# Shaping a nanobody against a thioredoxin domain-containing protein

Our target is a thioredoxin domain-containing protein, or possibly one domain of it: MIELLFFTGKTCGVCKALKPKLLEAVQGNFPKVNIRVVDVEEEVEFTGQSMVFTLPVVIIKVDGREMARFARSFAVYEVLDKLKRLGGK

Our starting binder is this nanobody: EVQLLESGGGEVQPGGSLRLSCAASGFTKDFLVESWYRQAPGKQREWVSTIIDDERILYAESVKGRFTISRDNAKNTLYLQMSSLRAEDTAVYYCAKIDDENYYTYTEEEEEVYWGQGTLVTVKP

Folding the sequences together gives this model.
Amino acid sequence: MIELLFFTGKTCGVCKALKPKLLEAVQGNFPKVNIRVVDVEEEVEFTGQSMVFTLPVVIIKVDGREMARFARSFAVYEVLDKLKRLGGK
Amino acid sequence: EVQLLESGGGEVQPGGSLRLSCAASGFTKDFLVESWYRQAPGKQREWVSTIIDDERILYAESVKGRFTISRDNAKNTLYLQMSSLRAEDTAVYYCAKIDDENYYTYTEEEEEVYWGQGTLVTVKP
């Protein structure tokens, strides 16, 4: 099972701009990938345990194991390419 | 070579206090994110507290109000002031630091986080 975690916050303008582009692309190209949007202000413990302290961050997990992480400045195609390499469907 | 060295651990009675220090050497840049983690025997590493870019401070709920994270930029040292210690605080405490260049930029490799060797805190039953 592949899960994509998207860490965002209420005051993150880059996150707001990125979110629709990223989610649409991932859902369209990898409909079987589970997407979880994490609000870092609401899920402080999970955010700290995940070592997420800036925004935006994407973490890709396979069977609960972190396989990739993208932070701050990254392109949607980099995330899609990584999902393809990990066998995303 | 980048190295982090924790100190200040030891044995303490319940309700006691300790101050942990993490001195950094071999660095040419400031760290963006500095954290304390702990690991009790047989358990997974647990997040304790983080200070980000000198201003934003976060604590795990289990230590909030009892622990205070701070840093001394002149000495390049991170601190954790622990008060009201309980038996469940017994663990090896690690400092972890992320500089701006290494922050979340890898794809298939582990994130480059600098870890210290740890300092043991034992709170007697």
């Amino acid at each position: 099972m592949i899960e994509l975690l998207f860490f965002t916050g209420k005051t993150c303008g880059v996150c707001k701009a990125l979110k629709p582009k990223l989610l649409e692309a991932v859902q369209g190209n990898f409909p079987k990938v589970n997407i979880r949007v994490v609000d870092v202000e609401e899920e402080v413990e999970f955010t700290g345990q995940s070592m997420v302290f800036t925004l935006p961050v994407v973490i890709i997990k396979v069977d609960g194991r972190e396989m990739a992480r993208f932070a701050r400045s990254f392109a949607v195609y980099e995330v899609l390419d990584k999902l393809k390499r990990l066998g995303g469907k | 070579e980048v190295q982090l060295l924790e100190s200040g651990g030891g044995e303490v009675q319940p309700g006691g206090s300790l101050r942990l220090s993490c001195a950094a050497s071999g660095f040419t840049k400031d760290f963006l994110v500095e954290s304390w983690y702990r690991q009790a025997p047989g358990k997974q590493r647990e997040w304790v507290s983080t200070i980000i870019d000198d201003e934003r401070i976060l604590y795990a709920e289990s230590v909030k109000g009892r622990f205070t994270i701070s840093r001394d930029n002149a000495k390049n040292t991170l601190y954790l002031q622990m008060s009201s210690l309980r038996a469940e605080d017994t663990a090896v405490y690690y400092c972890a630091k992320i500089d701006d260049e290494n922050y979340y930029t890898y794809t298939e490799e582990e994130e480059e986080v600098y870890w210290g060797q740890g300092t043991l805190v034992t709170v007697k039953p």

Numbering runs sequentially along each chain, without an antibody scheme. Every structure and outcome here is a computer prediction, and none is measured.

Let's begin with the site. A target loop presents Met51 and Phe53. The binder meets Met51 with Tyr37, Val113 and Trp115, and Phe53 with Val33, Thr50 and Ile52. Its framework Trp47 lies along a target helix at Val44, Glu45 and Gly48, while CDR3, its long third binding loop, reaches the target strand carrying Arg69 and Ala71.

Each trial modifies the running best, and only a predicted gain is carried forward.

## CDR3 and the target strand

Trial 1 makes three substitutions, Asp100→Thr, Tyr104→Ser and Thr107→Val, and predicted affinity is higher. Asp100 has no stable partner, whereas Thr100 rests on target Thr54 and makes a backbone hydrogen bond with Arg72. Val107 pairs its backbone with that of target Arg69, as neighbouring strands do. Ser104 largely lets go of target Ala71, and binder Tyr103 settles there. We can't divide the credit, and all three enter the running best.

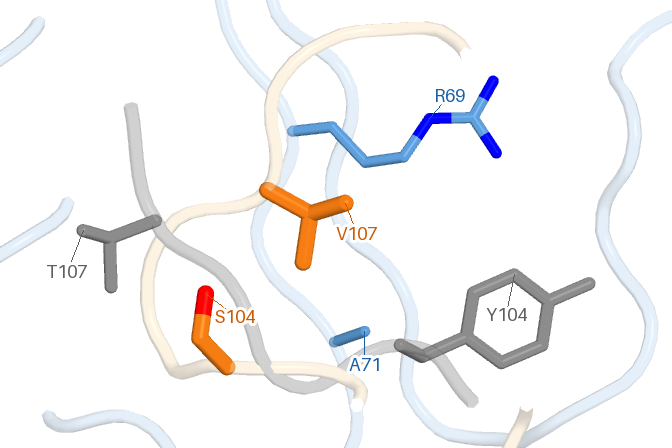
Tyr104→Ser and Thr107→Val near target Arg69 and Ala71, with old side chains gray, new ones orange and target residues blue. These views use one predicted model apiece and draw its polar contacts as dashes; the text counts only contacts that most of the models share.

Trial 2 combines Thr50→Ile, Glu101→Ser and Val113→Glu, for a large predicted loss. The original residues touch target Phe53, Arg72 and Met51 respectively. The variant can't be placed reliably, so we have no new contacts to read, though a charge beside nonpolar Met51 is a plausible cost.

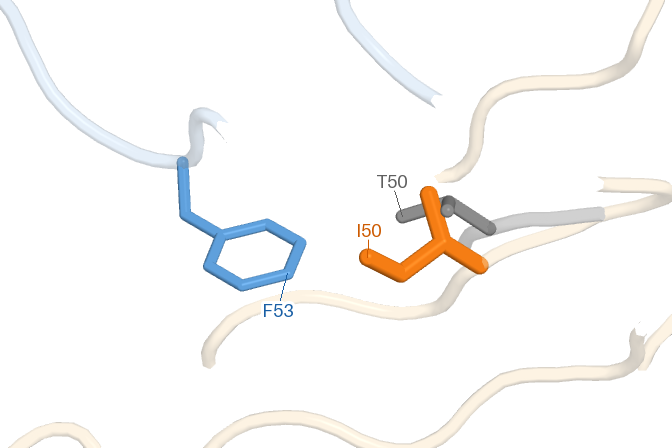
Thr50→Ile beside target Phe53.

In trial 3, Thr105→Pro with Tyr106→Glu is predicted to impair binding. Proline gives up threonine's hydrogen bond to the target's Ser73 backbone and its contact with Phe74. Glu106 trades packing against target Ala68, Phe70 and Lys82 for a salt bridge to Lys82, and the binder shifts. Proline restricts the backbone and donates no hydrogen bond, which may suit this stretch poorly.

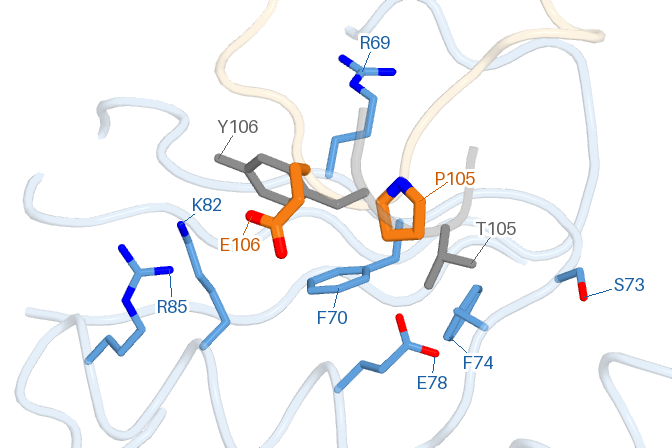
Thr105→Pro and Tyr106→Glu among target Phe70, Ser73, Phe74 and Lys82.

## Around Phe53 and the neighbouring surface

Trial 4 pairs Val33→Met with Glu109→Tyr, and predicted affinity decreases sharply. Met33 keeps target Phe53 and adds Thr54. Tyr109 removes a like-charge encounter with target Glu66 and also reaches Arg69. Both sound helpful, so the contacts don't explain this result.

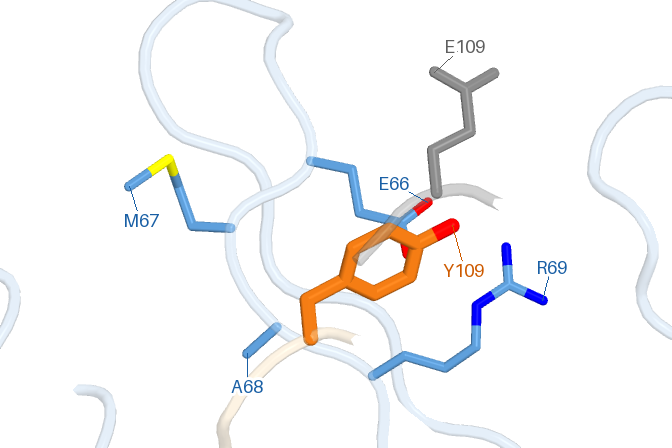
Glu109→Tyr alongside target Glu66 through Arg69.

With Thr50→Phe and Ser104→Ala in trial 5, predicted binding is greatly reduced. No dependable arrangement of the complex emerges. Since Ser104 only grazes target Ala71, suspicion falls on position 50, where a ring may not fit the space threonine occupies against target Phe53.

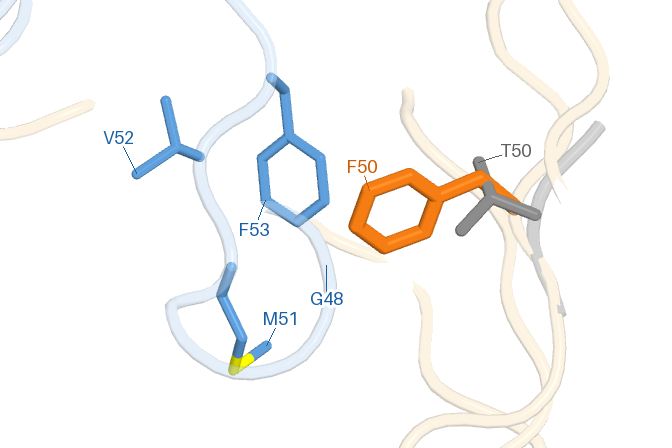
Thr50→Phe near target Gly48, Met51 and Phe53.

Trial 6 is a single substitution, Ile98→Phe, and predicted binding is essentially unchanged. Isoleucine touches target Phe53, while the ring spans both Phe53 and Met51. There seems to be room here, but filling it brings no evident benefit, and Ile98 stays.

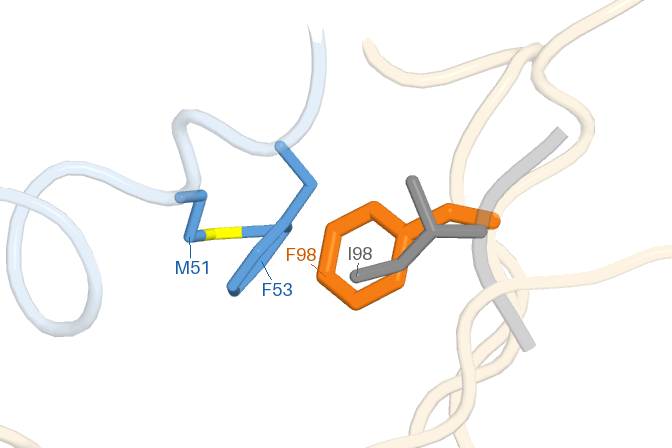
Ile98→Phe beside target Met51 and Phe53.

Trial 7 brings Leu58→Ser, Tyr103→Gly and Tyr106→Phe, and predicted affinity is lower. Ser58 still meets target Val44, but Gly103 loses the tyrosine's contacts with target Ala71 and Arg72. The binder docks differently, with Phe106 now against target Val40, Phe53, Thr54 and Leu55. Perhaps Tyr103 helps hold CDR3 in place.

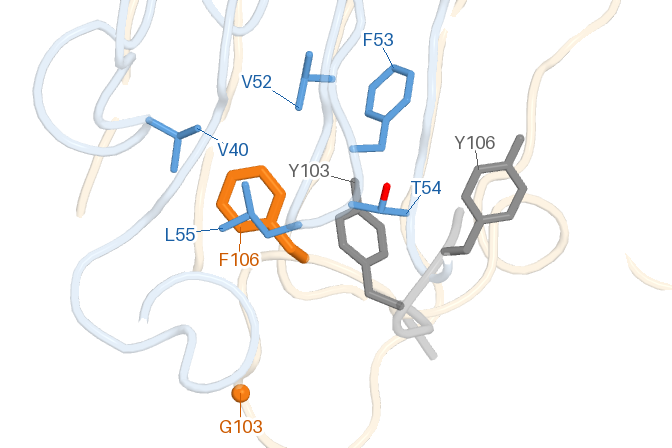
Tyr106→Phe and Tyr103→Gly, with target Val40 and Val52 through Leu55.

Ser35→Asn and Asn102→Asp, in trial 8, give a predicted loss. Position 35 only brushes target Phe53 either way, Asp102 loses a faint contact with target Arg72, and the binder moves somewhat. Such marginal contacts offer little explanation.

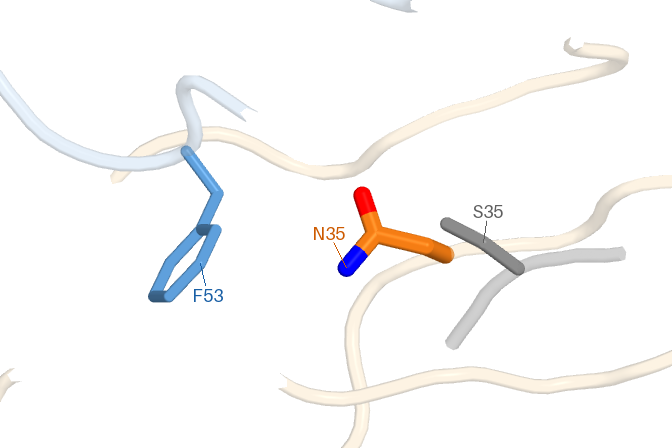
Ser35→Asn near target Phe53.

Trial 9 tries Thr50→Met, Tyr106→Trp and Glu109→Lys. Predicted affinity is far lower, and the binder's placement is uncertain. Lysine might complement target Glu66, but the other substitutions add bulk where the binder already meets target Phe53 and Phe70, so crowding is one possible cause.

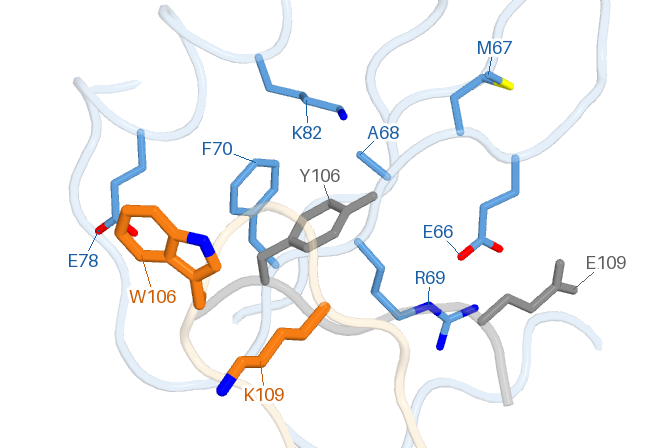
Tyr106→Trp and Glu109→Lys near target Glu66, Phe70 and Lys82.

## CDR3 beside Ser73 and Lys82

Trial 10 joins two reversions, Thr100→Asp and Ser104→Tyr, with Thr105→Pro. The predicted loss is large, and there is no trustworthy structure to inspect. We are removing the threonines that engage target Thr54, Arg72, Ser73 and Phe74, so CDR3 may be losing several supports together.

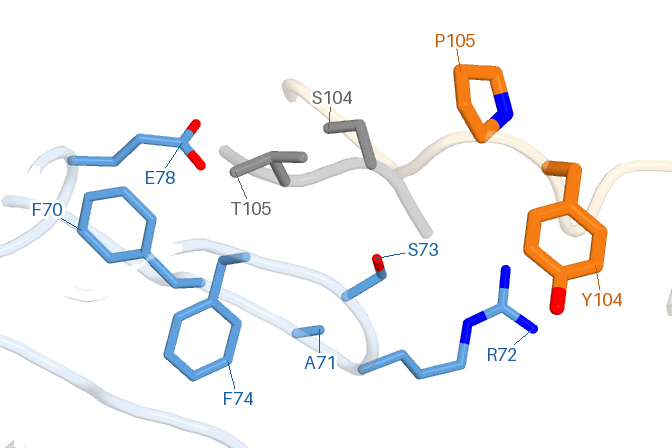
Thr105→Pro and Ser104→Tyr along target Phe70 through Phe74.

Trial 11 takes Tyr106→Glu alone, and predicted binding stays about level. The ring's broad packing gives way to a light touch on target Lys82, while binder Thr105 picks up target Phe70. The substitution isn't kept, but it suggests that trial 3's predicted loss involves the proline, alone or in combination.

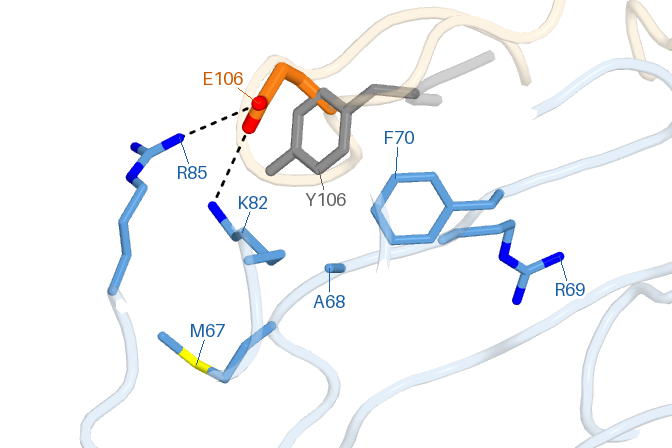
Tyr106→Glu near target Ala68, Phe70 and Lys82.

Thr105→His, in trial 12, leaves predicted affinity about the same. Histidine preserves the hydrogen bond to the target's Ser73 backbone without leaning on Phe74, so that packing appears dispensable.

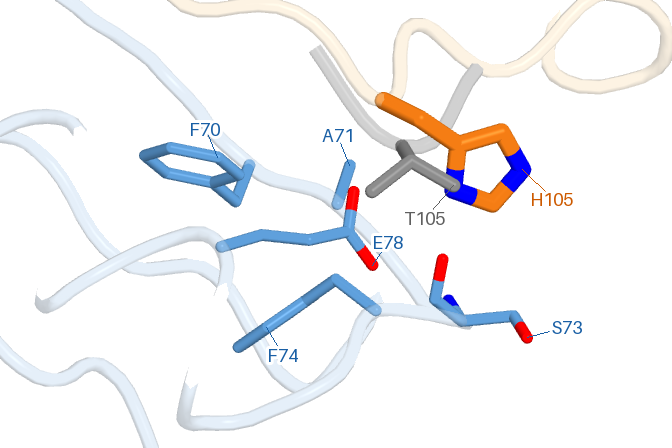
Thr105→His near target Ser73 and Phe74.

Trial 13 introduces Thr100→Phe, Glu101→Tyr and Thr105→Val, and predicted binding is reduced. Phe100 keeps threonine's contacts and adds target Phe53. However, Tyr101 loses the backbone hydrogen bond with target Arg72, Val105 lies against target Phe74 and Glu78 without bonding to Ser73, and binder Tyr103 leaves target Ala71. The added nonpolar contact may not repay those lost bonds.

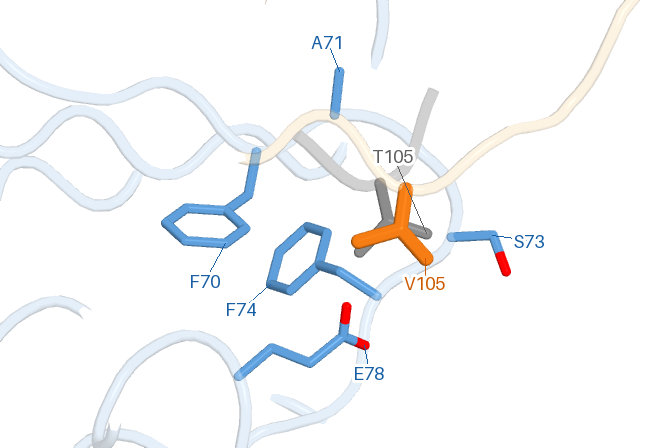
Thr105→Val near target Ser73, Phe74 and Glu78.

Trial 14 couples Tyr106→Glu with Glu112→Leu, and the pair is predicted to improve binding. Glu106 replaces aromatic packing with salt bridges to target Lys82 and Arg85. Leu112 just reaches target Arg69, whereas Glu112 has no lasting contact. Because Tyr106→Glu alone is neutral on this same background, Leu112 appears to make the difference, by itself or together with Glu106, although its slight contact doesn't tell us how. Both join the running best.

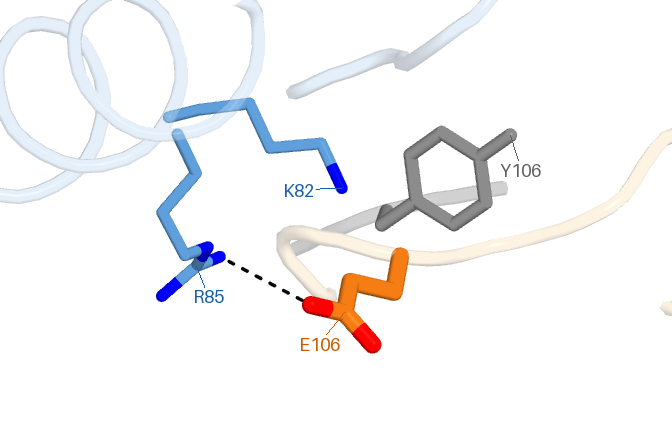
Tyr106→Glu with target Lys82 and Arg85.

In trial 15 we have only Thr105→Gly, and predicted affinity increases. In the running best, Thr105 now sits against target Phe70 and Glu78. Glycine instead forms backbone-to-backbone hydrogen bonds with target Ala71 and Ser73. Its neighbours follow: Glu101 and Tyr103 gain backbone bonds with target Arg72, and Ser104 bonds to the target's Ser73 backbone. Removing the side chain probably lets the main chains approach in a way that proline, histidine and valine do not. We keep Gly105.

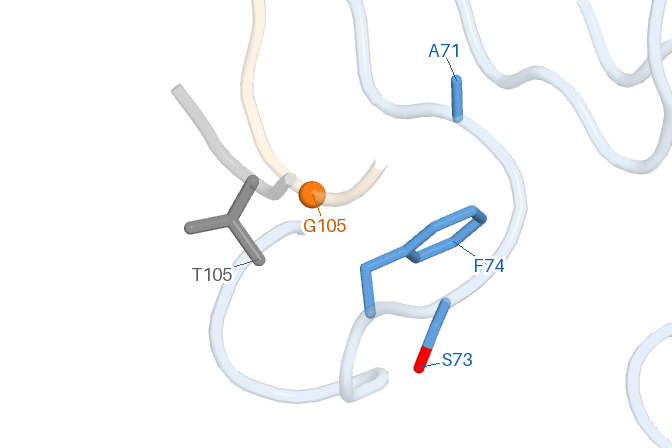
Thr105→Gly beside target Ala71, Ser73 and Phe74.

## Val44, Met51 and the strand

Trial 16 makes Leu58→Ile and Ile98→Phe, for a predicted gain. Position 58 stays against target Val44. Phe98 again adds target Met51 to its Phe53 contact, while binder Val113 loses Met51. Since Phe98 alone is neutral in trial 6, the benefit could come from Ile58, from the pair, or from Phe98 in the altered CDR3. Both are carried forward.

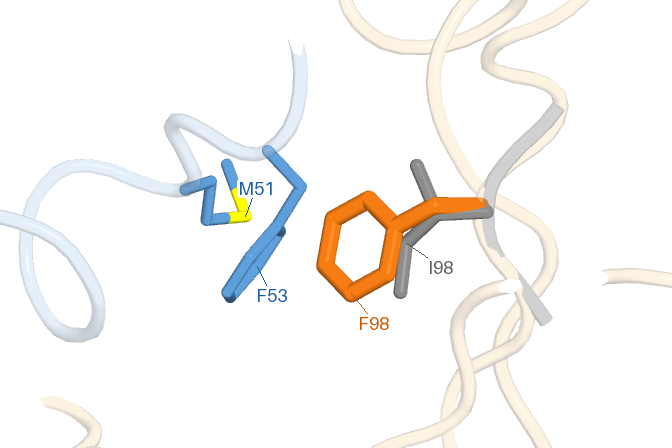
Ile98→Phe with target Met51 and Phe53.

For Ile58→Val and Tyr103→Leu in trial 17, predicted binding is little changed. Valine still reaches target Val44. Leu103 exchanges packing against target Ala71 for a backbone bond with Arg72, and binder Ser104 gains a bond to Ala71's backbone. These trades may simply cancel.

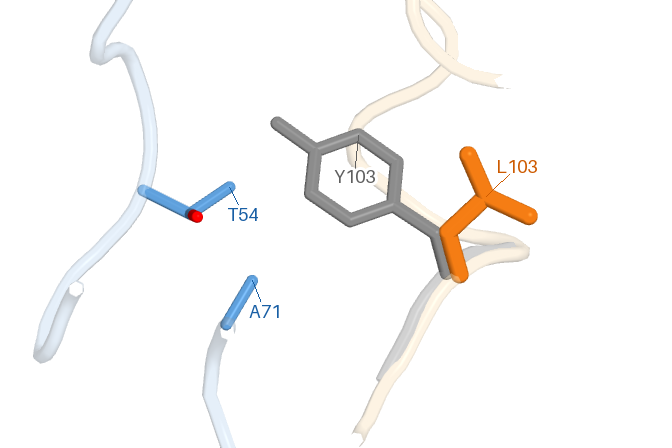
Tyr103→Leu near target Thr54 and Ala71.

Trial 18 tests Glu106→Gln and Leu112→Gly, and predicted affinity holds roughly steady. Gln106 keeps target Phe70 but loses the Lys82 salt bridge, and Gly112 gives up the contact leucine now makes with target Met51. Elsewhere, binder Thr100 leaves target Phe53, binder Tyr103 bonds to target Arg69, and binder Glu109 approaches the like-charged target Glu66. Neither the salt bridge nor the leucine looks essential in this background, and the running best stands.

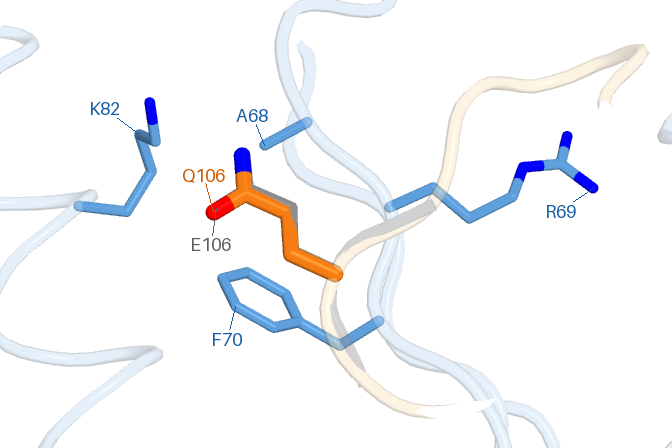
Glu106→Gln near target Phe70 and Lys82.

## The whole interface

The overall best comes from trial 16, with predicted affinity far higher than at the start. It carries Leu58→Ile, Ile98→Phe, Asp100→Thr, Tyr104→Ser, Thr105→Gly, Tyr106→Glu, Thr107→Val and Glu112→Leu.

Here is its sequence: EVQLLESGGGEVQPGGSLRLSCAASGFTKDFLVESWYRQAPGKQREWVSTIIDDERIIYAESVKGRFTISRDNAKNTLYLQMSSLRAEDTAVYYCAKFDTENYSGEVEEEELVYWGQGTLVTVKP

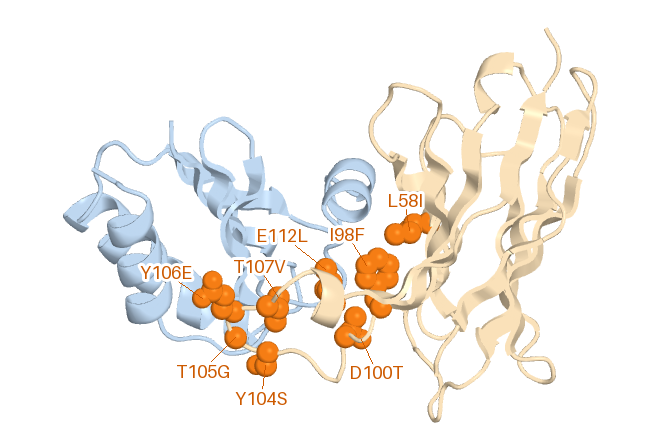
The final complex, with the target pale blue, the binder pale orange and side chains that differ from the start as orange spheres.

So what does this target want? First, the predictions favor a mostly nonpolar surround for its Met51 and Phe53. Binder Val33, Thr50 and Thr100 meet Phe53, binder Tyr37, Leu112 and Trp115 meet Met51, and aromatic Phe98 spans both. Binder Trp47 and an aliphatic residue at 58 cover the target helix at Val44.

Second, they favor a CDR3 that hydrogen-bonds along the target from Arg69 to Ser73. Glycine at binder position 105 has the cleanest evidence, while Thr100, Ser104 and Val107 are supported as a group. Binder Glu106 complements target Lys82, though that position also tolerates tyrosine or glutamine in the backgrounds tested.

Finally, the predictions disfavor binders with larger side chains at 50, proline at 105 or glycine at 103, although each appears only alongside other substitutions. Added bulk is no dependable route to a predicted gain here, and leaving room for the backbones to meet appears to matter more.